Substitutions at an antibody interface with ribosomal protein uL24

The surface covered by this antibody Fv is a patch of short strands and loops near the C-terminus of large ribosomal subunit protein uL24 from Thermosipho melanesiensis. It combines cysteine-bearing loops, aromatic side chains and both kinds of charge.

Target sequence: MARKIKKGDTVKVLSGKDKGKTGEVVTVIPKEDKVVVRGVNIVKRHQRPNAQMRQGGIIEKEAPIYVCKVALVCPSCGQATRVGFRFLDDGRKVRYCKKCGEVIDK

Starting antibody: VH: QVQLVQSGAEVKKPGASVKVSCKASGYTFEYHMINWVRQAPGQGLEWMGWINPYDGDTDYAQKVQGRVTMTADTSTSTAYMDLRSLRSDDTAVYYCARRSDIDYRYWLDVWGQGTTVTVSS VL: DIVMTQTPLSLSVTPGQPASISCKSSQSLLNGRGKTRLYWYLQKPGQPPQLLIYEASNRASGVPDRFSGSGSGTDFTLKISRVEAEDVGIYYCMQMRRFPITFGQGTKVEIK

Predicted complex (target, then binder):
Amino acid sequence: MARKIKKGDTVKVLSGKDKGKTGEVVTVIPKEDKVVVRGVNIVKRHQRPNAQMRQGGIIEKEAPIYVCKVALVCPSCGQATRVGFRFLDDGRKVRYCKKCGEVIDK
Amino acid sequence: QVQLVQSGAEVKKPGASVKVSCKASGYTFEYHMINWVRQAPGQGLEWMGWINPYDGDTDYAQKVQGRVTMTADTSTSTAYMDLRSLRSDDTAVYYCARRSDIDYRYWLDVWGQGTTVTVSS
Amino acid sequence: DIVMTQTPLSLSVTPGQPASISCKSSQSLLNGRGKTRLYWYLQKPGQPPQLLIYEASNRASGVPDRFSGSGSGTDFTLKISRVEAEDVGIYYCMQMRRFPITFGQGTKVEIK
């Protein structure tokens, strides 16, 4: 199944406490229809001491959010947009921006 | 060779509908969006919308939104533009044009010959 | 919508002399990936438009090198170094930066 939102995309949050924020998708969780977006949906977690963090405590980390709560920010026109699929002349299937028609994939 | 061949001229009365066809040959039809552009007599070019033949998705210019339907039939490699509730100011030559895309470069490279639609009372 | 403004709207040229057509856009045509989505078309009498220049400065296949495009941002120019009889028609600039696609008013070029 081709995905409309991929790791590395910039997305804008459409609803909830983080509405209007933008950030990079760092993780896609297809089984849950969720993504993790840098700087979005920050929650507090208790962290026990370990090799990477000798002093435990409360840390802040991005929690997953539903993919339906974000829209892609088109790298060409800068707008939050819906995404379609089309082919390039060489037969590659790519995502395109429905607001400006630009190819999104590299 | 890549070609777009359009249906013949139409004469219509106000309130009628017209459906213009655009038959493609020489390339993979579903790989290329088709744009529709019209030109009133003595006037410039006006974009009407596009269709993606792969999935049938469309986008229409605001001026014709609600009166136009663009479709594509991949089995015949033919795009259609159906314009309803015709008015005299819809009198124009209607063109289809395909979009080509390579390495972030794109253009409208091949145009149909045009279809004259005359709307007169 | 991005408004495209051409000047002049009409141009009468002695054969073999240069011609220059200006196109100005109401917004920058440079996108976030550094591409300029400005195009030039020629519509000869009784024919559909044909592509001359894509993305501001690139000649389409088969277009003679007497045609050149230049400009960036909002100001663009099409130049014909030596106008020939076959160059008669209406020249349009077109933007594909954003929908709706929009055109300039056209510049009619004639031989005098």

All structures are computed, and every binding outcome is inferred from them rather than measured. Antibody residues are marked HC (heavy chain) or LC (light chain), and unmarked residues belong to the target. Numbering is sequential along each chain. Each mutant is built on the best design so far, the template.

Here LC M96D and LC R97L are examined. Both original residues graze Cys100, and the arginine also brushes Ser76 and Cys77. Predicted binding is diminished, and the template stands. The replacements make the same marginal contacts, while HC Tyr54 loses Lys93, so the cost may be indirect.

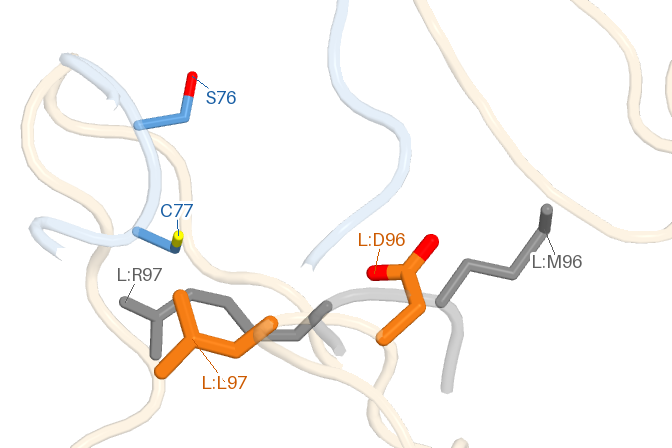
LC M96D and LC R97L near Ser76 and Cys77, with old side chains gray, new ones orange and target residues blue. Throughout, dashed lines are the polar contacts of just the one model drawn; some don't hold up in repeat predictions, and the text doesn't count them.

LC F99Y alters a ring that lies against Lys99, Cys100 and Gly101. Its effect on modelled binding is neutral, and it is not kept. Tyrosine preserves these contacts and a backbone hydrogen bond to Lys99, and adds Lys98, suggesting that either ring serves.

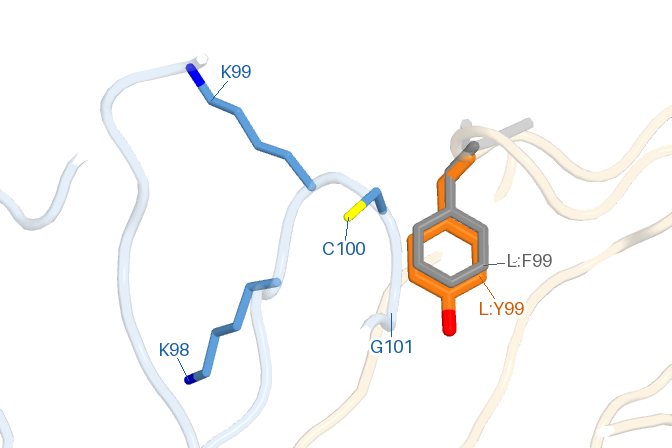
LC F99Y with Lys98, Lys99, Cys100 and Gly101.

HC M33Y and LC R33F replace a methionine resting on Tyr96 and an arginine that touches Pro75 and hydrogen-bonds to the backbone of Val103 and Ile104. Predicted affinity falls sharply, and both are discarded. The tyrosine meets Arg86 and Tyr96, and the phenylalanine Pro75, Ser76 and Lys106. Phenylalanine cannot supply the arginine's hydrogen bonds, and HC Asn52 and HC Tyr54 lose theirs to Phe85 and Lys93, so either substitution could be responsible.

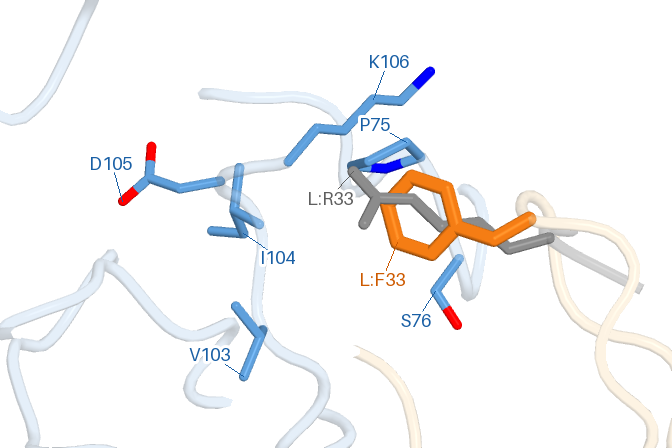
LC R33F with Pro75, Ser76, Val103, Ile104 and Lys106.

LC G32L adds a side chain where glycine forms a backbone hydrogen bond with Ser76. Relative to the template, this mutant is predicted to bind better, and it becomes the new template. Leucine keeps the bond and settles against Ser76, probably covering surface that glycine leaves open.

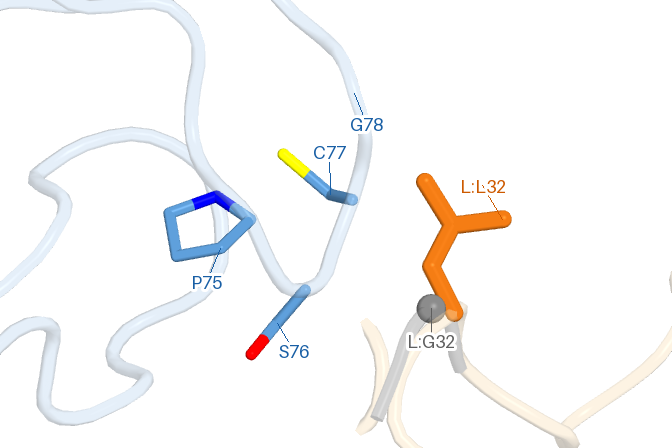
LC G32L beside the stretch from Pro75 to Gly78.

HC M33L exchanges a methionine that now touches both Arg86 and Tyr96. It leaves computed affinity much as it is and is not adopted. Leucine only skims Arg86, which suggests that the methionine's packing is dispensable.

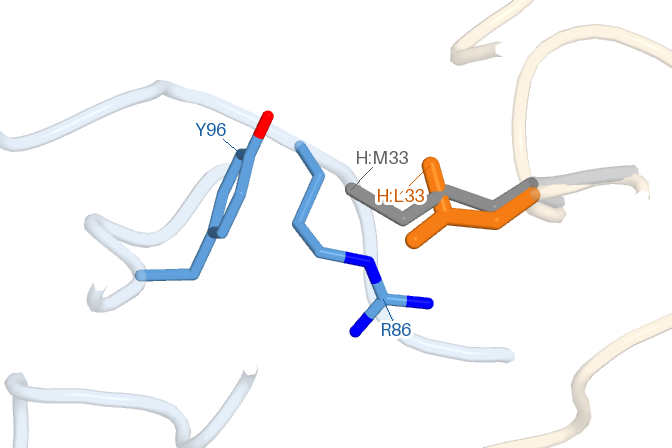
HC M33L with Arg86 and Tyr96.

HC N52V and LC R98L are examined together. The asparagine hydrogen-bonds to the Phe85 backbone, while the arginine lies loosely by Cys77, Gln79, Lys99 and Cys100. Predicted binding is essentially unaffected, and the template stays. Valine meets Arg86 and Tyr96, and leucine Cys77 and Cys100, so new packing may offset the lost bond.

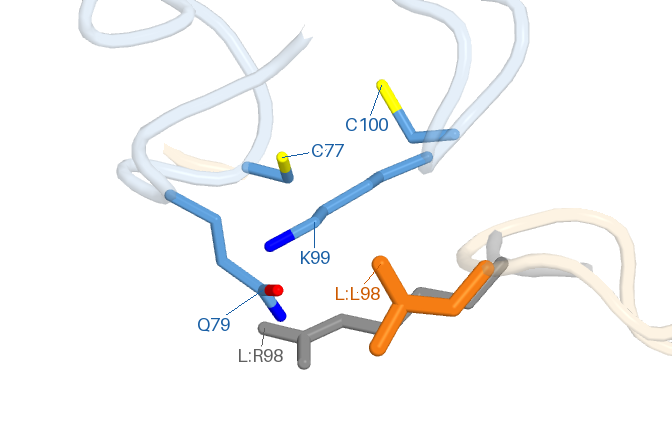
LC R98L with Cys77, Gln79, Lys99 and Cys100.

LC N31R lengthens a residue that sits against Ser76 and hydrogen-bonds to Glu102. The effect on modelled binding is strongly negative, and asparagine is retained. Arginine bonds to Ser76 and forms a salt bridge with Glu102, but it approaches Lys106, and HC Tyr106 loses its bond to Glu102. Repulsion and crowding plausibly outweigh the new charge pair.

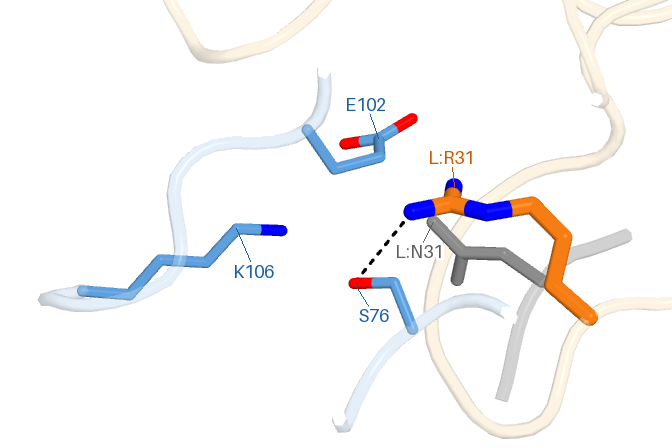
LC N31R with Ser76, Glu102 and Lys106.

Through HC H32Y and LC R98I, the binder is modified at a histidine that skims Asp89 and at the arginine lying loosely near Cys100. Its predicted affinity rises slightly, and both substitutions enter the template. Tyrosine hydrogen-bonds to Asp89 and isoleucine rests on Cys100. Either firmer contact could account for the gain.

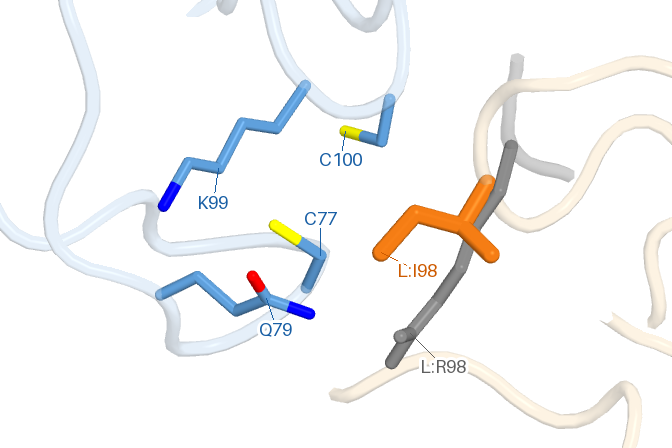
LC R98I with Cys77, Gln79, Lys99 and Cys100.

HC D101E and LC L32N change an aspartate salt-bridged to Arg86, close to Asp89, and a leucine covering Ser76 and Cys77. Computed binding trails that of the template, which is retained. Glutamate keeps the bridge, while asparagine holds Ser76 but gives up Cys77, and HC Tyr31 loses a backbone bond to Arg86. Reduced packing or the longer acid may be the cause.

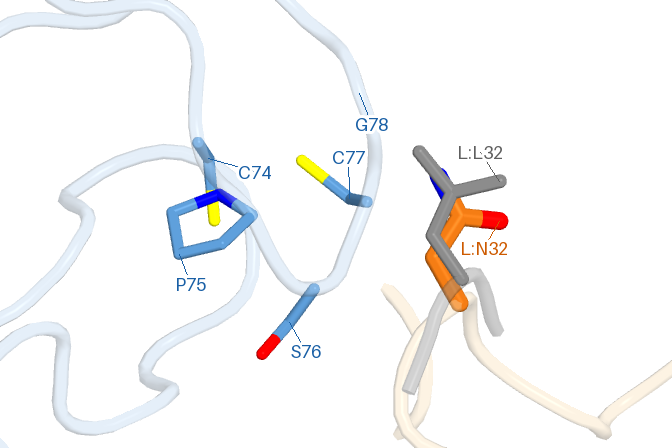
LC L32N beside the stretch from Cys74 to Gly78.

HC Y32Q and LC R37A replace the tyrosine bonded to Asp89 and an arginine paired with Glu102. This mutant is expected to bind about as well as the template and is not kept. Glutamine still bonds to Asp89. Alanine makes no lasting contact, but LC Lys35 takes over the Glu102 salt bridge, perhaps compensating.

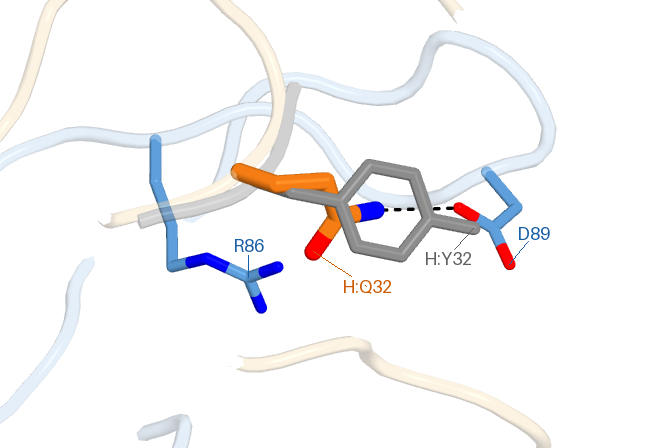
HC Y32Q with Arg86 and Asp89.

HC R99S and HC Y104W alter an arginine bonded to the Gly101 backbone and a tyrosine lying on Val103 and Lys106. The pair weakens predicted affinity and is dropped. Tryptophan additionally reaches Leu88 and Asp105, but serine merely grazes Arg86, and HC Asp101 loses its salt bridge. The broader packing apparently does not repay the lost polar contacts.

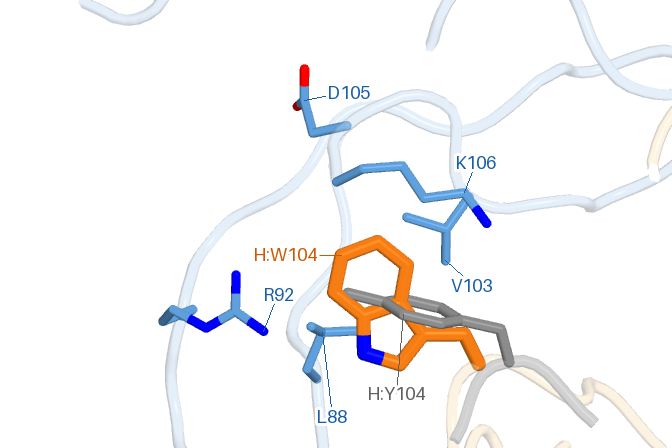
HC Y104W with Leu88, Arg92, Val103, Asp105 and Lys106.

Here HC I102R and HC W107E are examined. The isoleucine hardly reaches Asp89, and the tryptophan has no consistent target contact. Predicted binding is enhanced, and both are carried forward. Arginine forms a salt bridge with Asp89, a plausible benefit, although the glutamate, which remains off the target, could contribute indirectly.

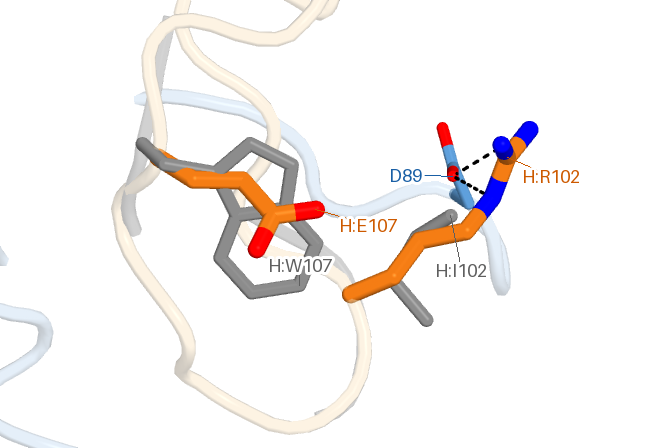
HC I102R and HC W107E, shown with Asp89.

HC Y32Q and LC I98Q replace the tyrosine engaging Asp89 and an isoleucine now resting on Gln79. Their effect on modelled binding is neutral, and the template stands. Each glutamine hydrogen-bonds to its predecessor's partner, which may balance the accompanying loss of the HC Arg102 salt bridge.

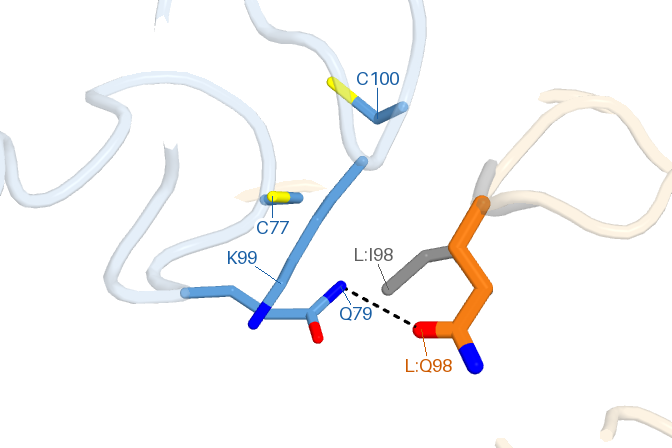
LC I98Q with Cys77, Gln79, Lys99 and Cys100.

Through HC D101W and LC L32N, the binder is modified at the aspartate paired with Arg86 and the leucine against Ser76. Its predicted affinity holds steady, and neither is adopted. Tryptophan spreads over Arg86, Leu88 and Asp89, while asparagine keeps only the backbone bond. Aromatic packing may make up for both the salt bridge and the leucine.

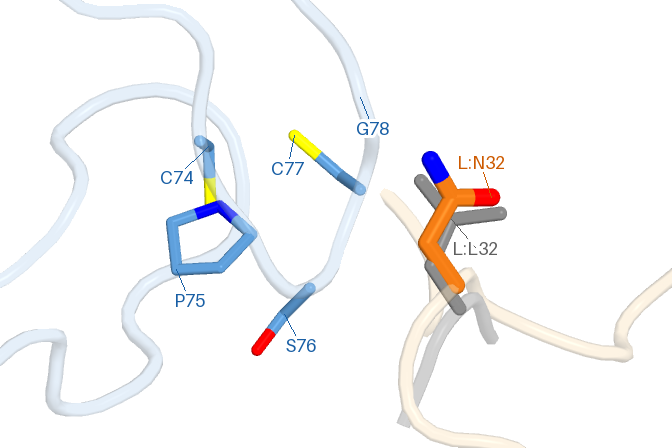
LC L32N with Pro75, Ser76 and Cys77.

HC Y104T and LC M96S shorten a tyrosine that bonds to Arg92 and lies on Val103 and Lys106, and a methionine brushing Cys100 and Glu102. Computed binding trails that of the template, and both are discarded. Threonine bonds to Glu102 instead, serine still skims Cys100, and HC Tyr32 loses its bond to Asp89. Removal of the ring may matter, but its effect is not isolated.

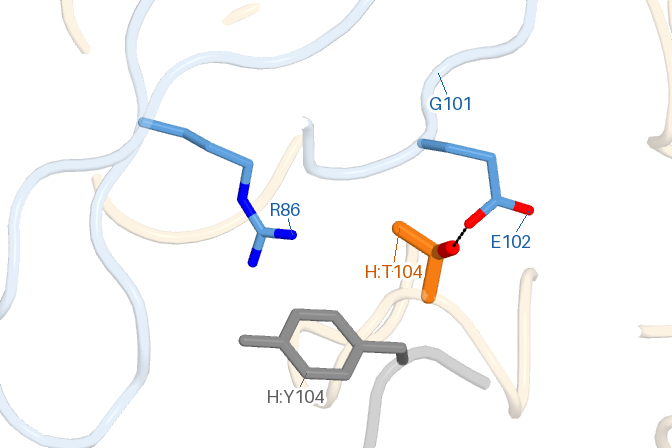
HC Y104T with Arg86, Gly101 and Glu102, the old binder superimposed on the new pose.

The best design overall carries HC H32Y, HC I102R, HC W107E, LC G32L and LC R98I. Its interface is modelled with confidence, and it is predicted to bind far better than the starting antibody.

Final antibody: VH: QVQLVQSGAEVKKPGASVKVSCKASGYTFEYYMINWVRQAPGQGLEWMGWINPYDGDTDYAQKVQGRVTMTADTSTSTAYMDLRSLRSDDTAVYYCARRSDRDYRYELDVWGQGTTVTVSS VL: DIVMTQTPLSLSVTPGQPASISCKSSQSLLNLRGKTRLYWYLQKPGQPPQLLIYEASNRASGVPDRFSGSGSGTDFTLKISRVEAEDVGIYYCMQMRIFPITFGQGTKVEIK

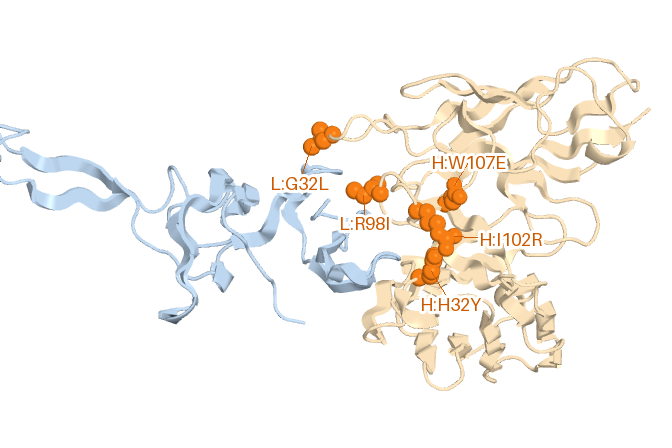
The final complex, with the target pale blue, the binder pale orange and side chains that differ from the start as orange spheres.

On the light chain, the predictions favor leucine at LC 32 against Ser76, the only gain traced to a single substitution. Beside it they favor a compact asparagine at LC 31 for Glu102 and a hydrogen-bonding arginine at LC 33. An aromatic ring at LC 99 covers Lys98 to Gly101, whereas LC 98 accepts aliphatic or polar side chains.

On the heavy chain, they favor meeting Asp89 with a hydrogen-bond donor at HC 32 and arginine at HC 102, the latter tested only alongside glutamate at HC 107. Arg86 accepts aspartate at HC 101, or apparently tryptophan. HC Tyr31, HC Trp50, HC Tyr54 and HC Tyr106 supply aromatic packing but are never varied.

The predictions disfavor arginine at LC 31, near Lys106, and aromatic rings placed together at HC 33 and LC 33. Pairs that shorten HC Arg99 or HC Tyr104, make LC Met96 polar, or lengthen HC Asp101 to glutamate also fare worse. In these models, a new contact is most likely to help where the existing residue does little.